Improving a minibinder against an OmpH family outer membrane protein, one trial at a time

The target is an OmpH family outer membrane protein from bacteria, and the sequence used here may be one domain of it. The binder is a minibinder of 79 residues, built from three helices. Structures and outcomes alike are computed: each result is a predicted change in binding, not a laboratory measurement.

Target sequence: MRKALVGLAVLGLLLTQNSCTRLKEVWEQPAKEIEKLQKENQKLEKEVTDLRNRLAQSEAEGVVNKVLVSLYDLRHALEKYALENNGTYPTATNINDLQTRLRKYLPENFEVEAVYLERIRSQSKGYIMIASVKGREIVVSNLL
Starting binder sequence: PSKEETKLAAQILKQAMKDLEEEMDNGEVTPAQAKETYDIIIIYFLILLGLADKKGADELEAAFDELEAKFDAYQAENS

Modelled complex:
């Protein structure tokens, strides 16, 4: 008996009742997923540039904004990696390993302080990055 | 999902991880069947890492790391 599959089916029903839309998208169409990733990547590049300009115009630079920019740089690099690897994300469990795998897609001077990173996990089907900065929690994932 | 729903989902996922480990240990699945289930587990694992509290997420990571080690060994031995 395939108990693992039965358990996952129950889990799927539980989570889809709570509107986990990204789960359905991952299941349906890899080719459309790649096109979607390309469009999402372009949108993210524009958002990062706009955020950077607004930060530069402010005389106060917050640690929260620095971490946010770093997470979006990582997200952008992850999506470029997936585009070049048939929709497959790298396996990484910490920021150092993730940076090493994403080196060619990251700015040369990319950095982020590990103390702010609550959780980093990337696997073949996606990623999640959680930062905790100044009492604020930031979550970046392709599945949420 | 609520905290209670997330904890239930996490328990179901941890059990599914252990069930796959048992299926591989007992030779009840082919490498391809194991990979099919493993890929689905990855998706739910990443989703629940984002929804669970720190303790629940740590437990999920520990369980997944154990499964990943067994899965990798199973694929290497049976490829």
């Amino acid at each position: 008996m395939r108990k693992a599959l039965v358990g996952l089916a129950v889990l799927g029903l539980l989570l889809t009742q709570n509107s986990c839309t990204r789960l359905k998208e991952v299941w349906e169409q890899p080719a459309k997923e790649i096109e979607k990733l390309q469009k999402e990547n372009q949108k993210l590049e524009k958002e990062v540039t706009d955020l950077r300009n607004r930060l530069a115009q402010s005389e106060a630079e917050g640690v929260v904004n620095k971490v946010l920019v770093s997470l979006y740089d990582l997200r952008h690099a992850l999506e470029k990696y997936a585009l070049e690897n048939n929709g497959t994300y790298p396996t990484a469990t910490n920021i150092n390993d993730l940076q090493t795998r994403l080196r060619k897609y990251l700015p040369e001077n990319f950095e982020v302080e590990a103390v702010y990173l609550e959780r980093i996990r990337s696997q073949s089907k996606g990623y999640i990055m959680i930062a905790s900065v100044k009492g604020r929690e930031i979550v970046v994932s392709n599945l949420l | 999902p609520s905290k209670e729903e997330t904890k239930l989902a996490a328990q179901i996922l941890k059990q599914a991880m252990k069930d796959l480990e048992e299926e591989m240990d007992n030779g009840e699945v082919t490498p391809a069947q194991a990979k099919e289930t493993y890929d689905i587990i990855i998706i739910y694992f990443l989703i629940l890492l984002g929804l669970a509290d720190k303790k629940g997420a740590d437990e999920l990571e520990a369980a997944f790391d154990e499964l990943e080690a067994k899965f990798d060994a199973y694929q290497a031995e049976n490829s």

In the starting model, the binder touches two parts of the target. Helix 1 and the near side of helix 2 lie along the target's leading segment, where binder residues I12, L13, A16, I40, I41 and Y44 meet a greasy stretch that includes target L8 and L11. The rest of helix 2 faces the target's later strands and loops: binder I42 and I43 sit by target K125, F45 lies against target R121, and L46, I47 and L49 cover the ground between target R119 and L143. Helix 3 brings acids to the same strands, with binder D58, E61, D65 and E68 forming salt bridges to target R119, R121 or both.

Each trial below changes one or more binder residues and is compared with the baseline, the best design so far. A substitution is carried forward only if it becomes part of a new baseline.

1. Trial 1 is F45P. In the baseline, binder F45 sits mid-helix 2 with its aromatic ring against target R121. Taken alone, the F45P variant is predicted to bind the target far less tightly than the baseline, which stays as it was. The model no longer settles on a trustworthy placement, so there are no new contacts to read. Proline is a poor fit inside a helix, so a disturbed helix 2, along with the lost ring, is the likely reason.

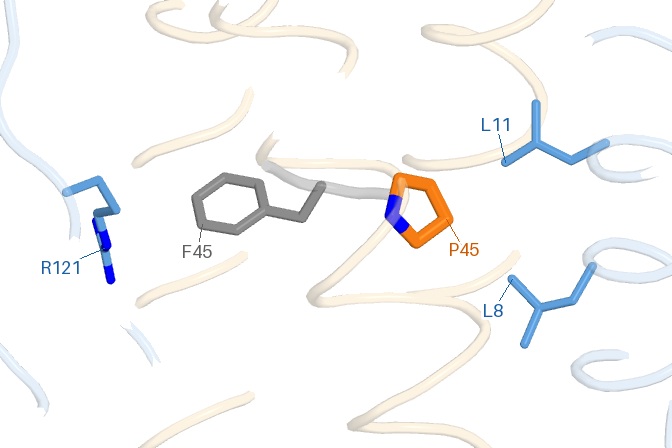
Close-up of F45P laid onto the earlier design's pose, with the old side chain gray, the new one orange and target residues L8, L11 and R121 blue. Throughout, dashed lines are the polar contacts of just the one model drawn; the discussion ignores those that don't recur across predictions.

2. Trial 2 is Y44F, which removes only a hydroxyl group. Binder Y44, next door on helix 2, nestles among target L8, L11, G12, L15 and L23. Regarding the target, the Y44F variant is predicted to be about as good a binder as the baseline, so the baseline does not change. F44 keeps all five contacts and adds target W27. The likely reading is that the aromatic ring does the work in this nonpolar pocket and the hydroxyl adds little.

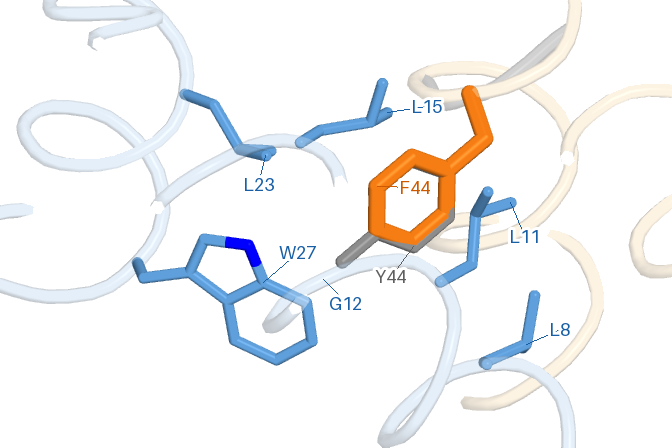
Close-up of Y44F with target residues L8, L11, G12, L15, L23 and W27.

3. Trial 3 is D65Y. Binder D65, on helix 3, forms a salt bridge with target R121. Upon D65Y, the complex with the target is predicted to form less readily, and the baseline is kept. Y65 finds no lasting contact with the target. Nearby, binder E68 loses its own salt bridge with target R121 and E61 no longer rests against target R119, while at the far end E36 replaces E23 as the partner of target R2. The probable cause is the loss of negative charge beside an arginine, which a neutral tyrosine cannot replace.

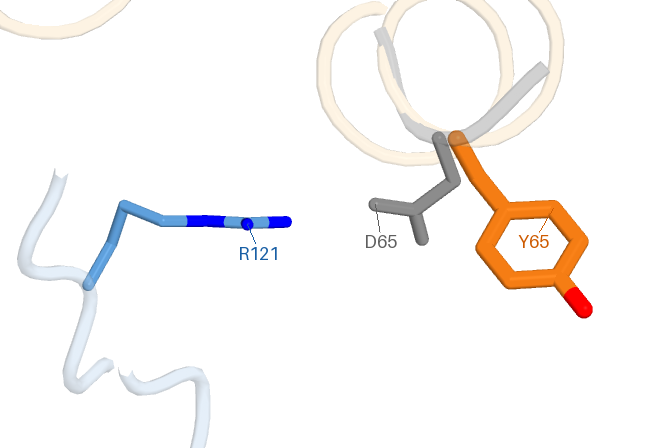
Close-up of D65Y with target residue R121.

4. Trial 4 returns to position 45 with F45R. The residue replaced is again the phenylalanine that lies against target R121. Taken alone, the F45R variant is predicted to bind the target far less tightly than the baseline, which remains in place. Once more the model gives no placement worth trusting. A likely reason is charge: the substitution sets a positive side chain where the target already presents a positive one.

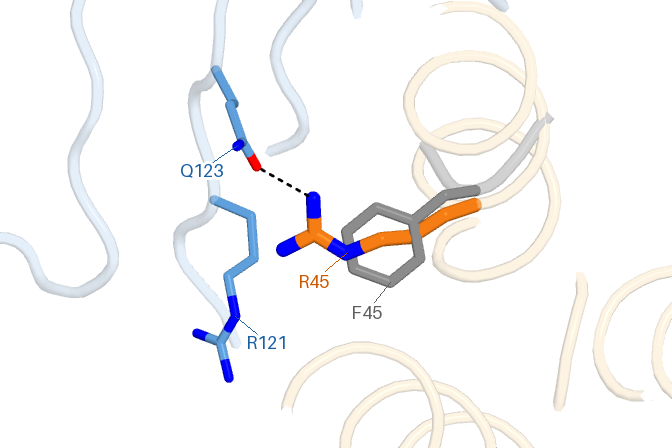
Close-up of F45R with target residues R121 and Q123.

5. Trial 5 is F45S + D58E + D65E. Binder F45 covers target R121, while the two helix 3 aspartates form salt bridges, D58 with target R119 and D65 with target R121. Regarding the target, the F45S + D58E + D65E variant is predicted to be a far worse binder than the baseline, and nothing is carried forward. No reliable interface remains to inspect. Both glutamates keep the negative charge, whereas serine is small and polar where a large ring had been, so F45S is a natural suspect. The three changes were not separated, however, and the longer acids may also contribute.

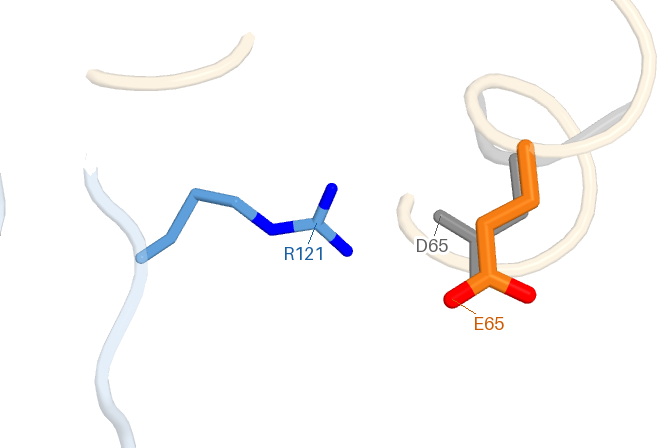
Close-up of the D65E part of the trial, with target residue R121.

6. Trial 6 is Y44F + L46M + E61A. Binder Y44 occupies the leucine-rich pocket, L46 touches target R121, Q123, G126, Y127 and L143, and E61 pairs with both target R119 and R121. Upon Y44F + L46M + E61A, the complex with the target is predicted to form far less readily, and the baseline stands. The model cannot place this variant with confidence. Because Y44F alone made little difference in trial 2, suspicion falls on L46M, E61A or the combination. Alanine does remove a charge that faces two arginines, but this trial cannot say which change matters most.

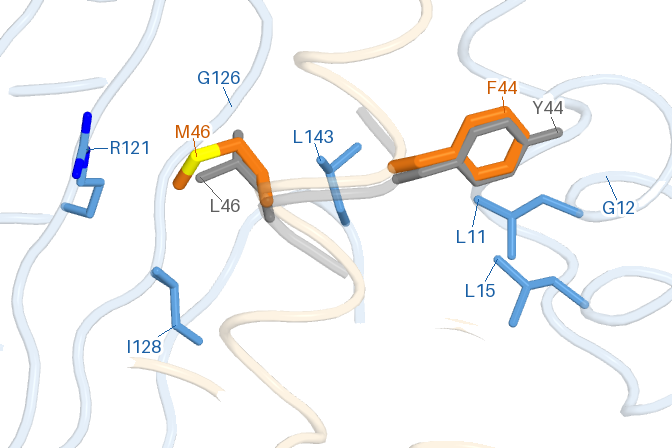
Close-up of L46M and Y44F with target residues L11, G12, L15, R121, G126, I128 and L143.

7. Trial 7 is I42E + A52V + E68M. Binder I42, on helix 2, lies against target Q123 and K125; A52, in a loop, has no lasting target contact; E68, on helix 3, forms a salt bridge with target R121. Taken together, these substitutions are predicted to make the binder hold the target more tightly than the baseline, and all three are carried forward as the new baseline. The E42 side chain stays by target Q123 and K125 and gains hydrogen bonds to the backbone of target S124 and K125. V52 still touches nothing steadily, and M68 only brushes target T91, R121 and Q123. Far away, binder E5 gains a hydrogen bond to target N18. The new bonds at position 42 may help, but the credit cannot be divided among the three.

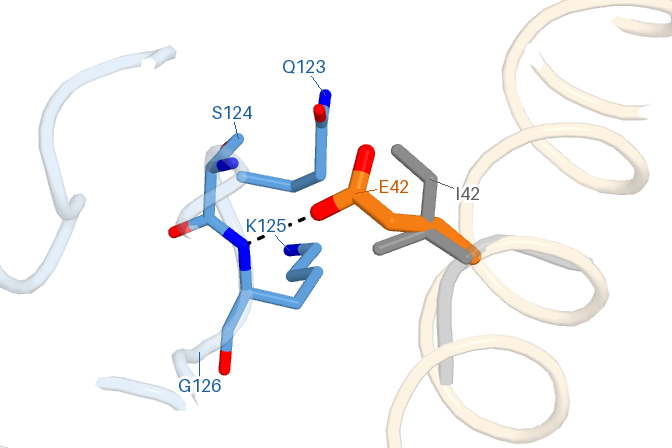
Close-up of I42E with target residues Q123, S124, K125 and G126.

8. Trial 8 is E42M, a second change at the same position. In the new baseline, binder E42 touches target Q123 and K125 and hydrogen-bonds to the backbone of target S124 and K125. Regarding the target, the E42M variant is predicted to be a better binder than the baseline, and M42 is carried forward. It gives up those hydrogen bonds but lies against target Q123, S124 and K125. A plausible reason is that a long, flexible, nonpolar side chain covers this patch well enough to outweigh the lost polar contacts.

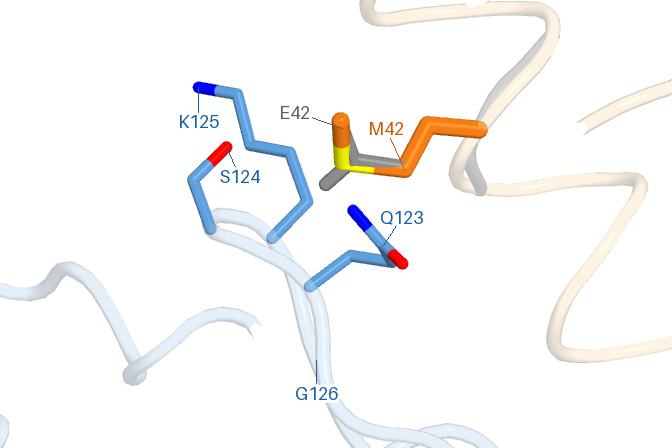
Close-up of E42M with target residues Q123, S124, K125 and G126.

9. Trial 9 is E61N. Binder E61, on helix 3, rests against target R119 and forms salt bridges with both R119 and R121. Upon E61N, the complex with the target is predicted to form less readily, so E61 stays in the baseline. N61 keeps only a hydrogen bond to target R121. Binder L49 and V52 gain hydrogen bonds to target R119 through their own backbones, but D58 loses its salt bridge with that arginine. The likely reason is charge: asparagine is polar but neutral, and two arginines lose an acidic partner.

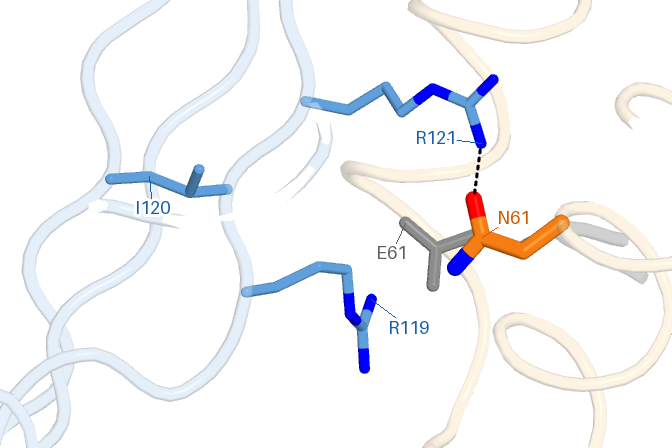
Close-up of E61N with target residues R119, I120 and R121.

10. Trial 10 is I47L, which moves a branch point in a side chain of the same size. Binder I47, on helix 2, touches target L143 and L144 near the end of the chain. Taken alone, the I47L variant is predicted to bind the target less tightly than the baseline, and I47 is kept. L47 touches the same two leucines, so the contacts do not explain the drop. A difference in side-chain shape is possible, but nothing here demonstrates it.

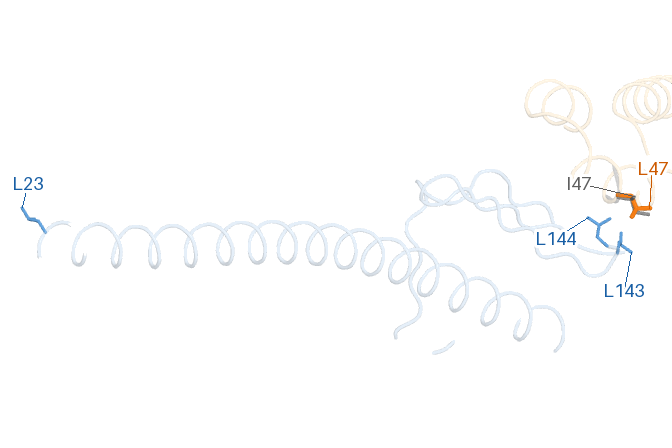
Close-up of I47L with target residues L23, L143 and L144.

11. Trial 11 is A9L + F45P + D58S. Binder A9, on helix 1, only grazes target L11, L14 and L15; F45 lies against target R121; D58 forms a salt bridge with target R119. Regarding the target, the A9L + F45P + D58S variant is predicted to be a far worse binder than the baseline, which is unchanged. No dependable placement emerges. F45P gave a similarly large drop alone in trial 1, so it could account for much of this one. The effects of A9L and D58S remain hidden.

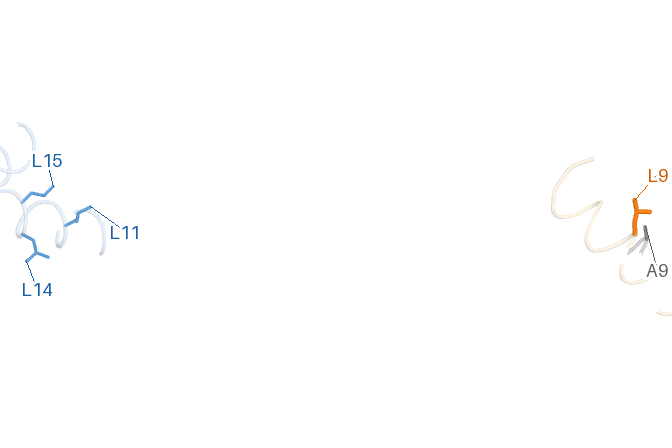
Close-up of the A9L part of the trial, with target residues L11, L14 and L15.

12. Trial 12 tests position 9 alone, with A9V. The small alanine on helix 1 has only loose contact with target L11, L14 and L15. Upon A9V, the complex with the target is predicted to form about as readily, and the baseline is retained. V9 has no lasting target contact. Several contacts with the target's leading segment also vanish: binder I12 with target G7, E23 with R2, and T37 with L5. Since the outcome hardly moves, those contacts probably contribute little to the prediction.

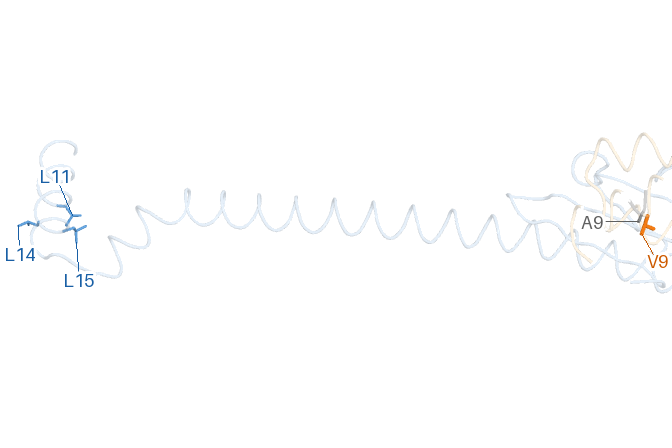
Close-up of A9V with target residues L11, L14 and L15.

13. Trial 13 is E22Y. Binder E22, on helix 1, has no steady contact with the target. Taken alone, the E22Y variant is predicted to bind the target about as tightly as the baseline, which stays. Y22 makes no steady contact either, and neighboring E23 loses its side-chain hydrogen bond to the backbone of target A4. A position that does not touch the target before or after would be expected to have little effect.

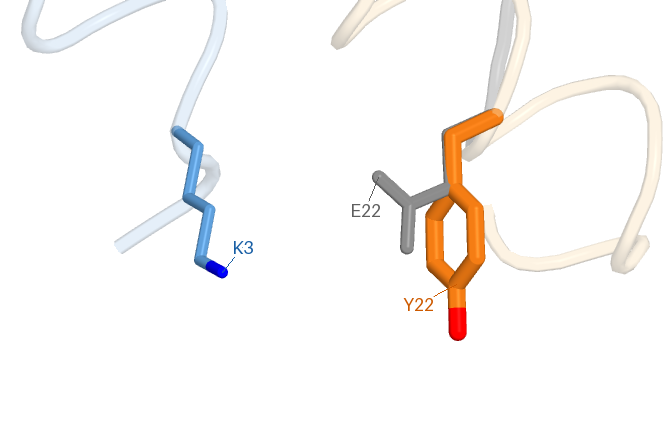
Close-up of E22Y with target residue K3.

14. Trial 14 is I12V + Y44L + D65T. Binder I12 touches target G7, Y44 fills the pocket around target L8, L11, G12, L15 and L23, and D65 pairs with target R121. Regarding the target, the I12V + Y44L + D65T variant is predicted to be a worse binder than the baseline, and none of the three is adopted. V12 and L44 have no steady contacts, while T65 keeps a hydrogen bond to target R121 but not the salt bridge. Binder K54 also comes close to target R119, like charge near like. Losing the acid at 65 is a reasonable suspect, given trial 3, but the shares are not isolated.

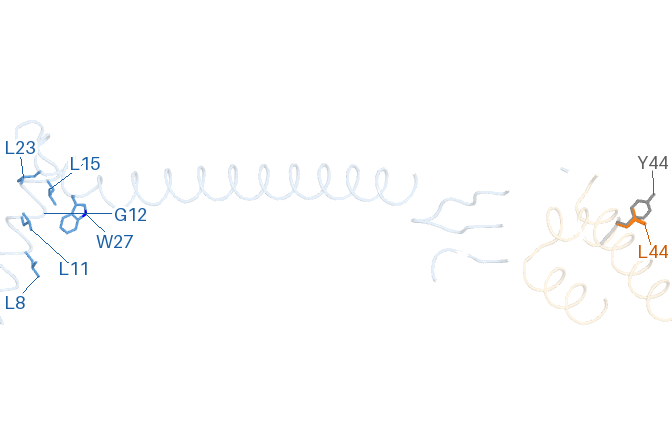
Close-up of the Y44L part of the trial, with target residues L8, L11, G12, L15, L23 and W27.

15. Trial 15 is I43Y. Binder I43, on helix 2, sits against target V26 and K125. Upon I43Y, the complex with the target is predicted to form less readily, and I43 remains. Y43 leaves both old partners and touches target L143 instead. Binder Y44 loses target L8, and K54 again approaches target R119. The bulkier tyrosine probably does not fit where the isoleucine sat.

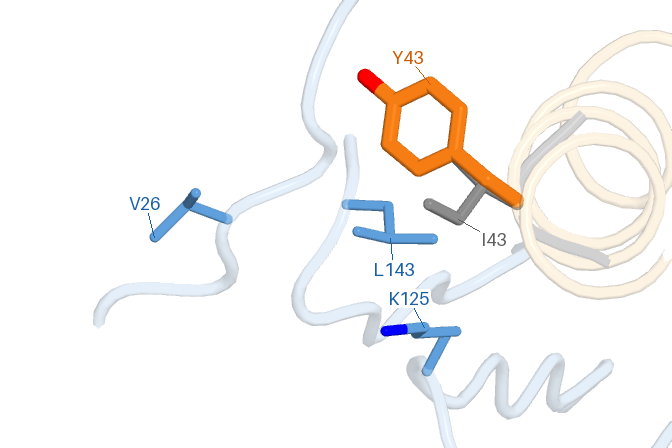
Close-up of I43Y with target residues V26, K125 and L143.

16. Trial 16 is I41Y. Binder I41, also on helix 2, touches target L8 in the leading segment. Taken alone, the I41Y variant is predicted to bind the target more tightly than the baseline, and Y41 is carried forward. Yet Y41 makes no steady target contact. The whole pose shifts, and binder I12, L13 and A16 lose their contacts with target G7, L11 and L8. The listed contacts do not explain the gain.

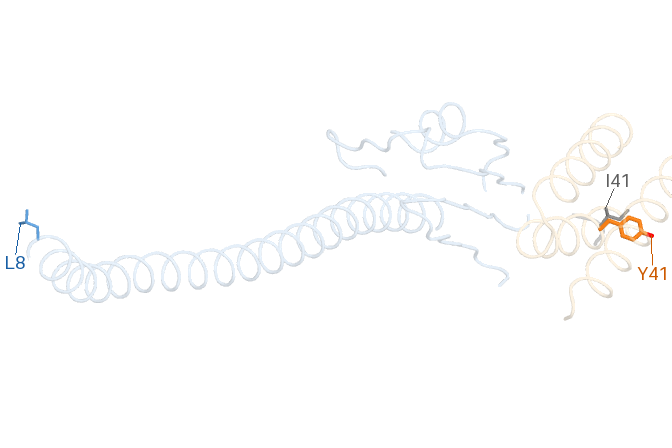
Close-up of I41Y with target residue L8.

17. Trial 17 is Y38F + E61R + F64L. Binder Y38 lightly touches target Q123, E61 pairs with target R119 and R121, and F64, on helix 3, lies against target Q123. Regarding the target, the Y38F + E61R + F64L variant is predicted to be a far worse binder than the baseline, so all three are left out. The model offers no placement to rely on. E61R puts a positive charge in front of two arginines and is a likely contributor, though the trial does not isolate it.

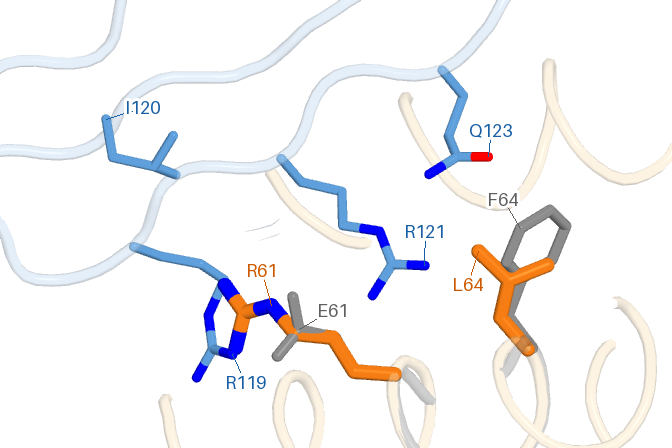
Close-up of E61R and F64L laid onto the earlier design's pose, with target residues R119, I120, R121 and Q123.

The best design overall is the one reached in trial 16. It differs from the start by I41Y, I42M, A52V and E68M, and is predicted to bind far better than the starting design.

Final binder sequence: PSKEETKLAAQILKQAMKDLEEEMDNGEVTPAQAKETYDIYMIYFLILLGLVDKKGADELEAAFDELMAKFDAYQAENS

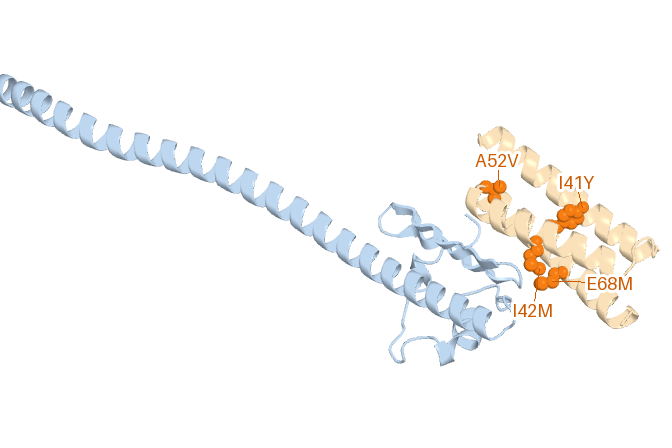
The whole final complex, with the target pale blue, the binder pale orange and the side chains that differ from the start shown as orange spheres.

What this target wants from a binder

In the final model, the interface rests on the target's later strands and loops, from R119 to K125 and on to L144, and the contacts with the leading segment are gone. The predictions favor concentrating on that surface.

Helix 2 supplies the nonpolar side. Position 45 favors phenylalanine against target R121: proline and arginine each fail badly alone, and serine fails in a combination. Position 42 favors methionine over glutamate beside target Q123, S124 and K125. Isoleucine is favored over tyrosine at 43 and over leucine at 47, although the contacts do not explain the second preference. L46 and L49 also cover this surface; L49 was never changed, and L46 was changed only in a failing combination.

Helix 3 supplies the negative charge. Target R119 and R121 favor acids at binder positions 58, 61 and 65. The single substitutions E61N and D65Y support this at 61 and 65; at 58 the evidence comes only from combinations. Not every acid is essential, since E68M belongs to an improved combination.

Elsewhere there is more freedom. A9V, E22Y and Y44F change little, and I41Y helps for reasons the contacts leave open. The predictions advise against placing positive charge near target R119 and R121, breaking helix 2 with proline, or trading a well-placed acid for a neutral side chain.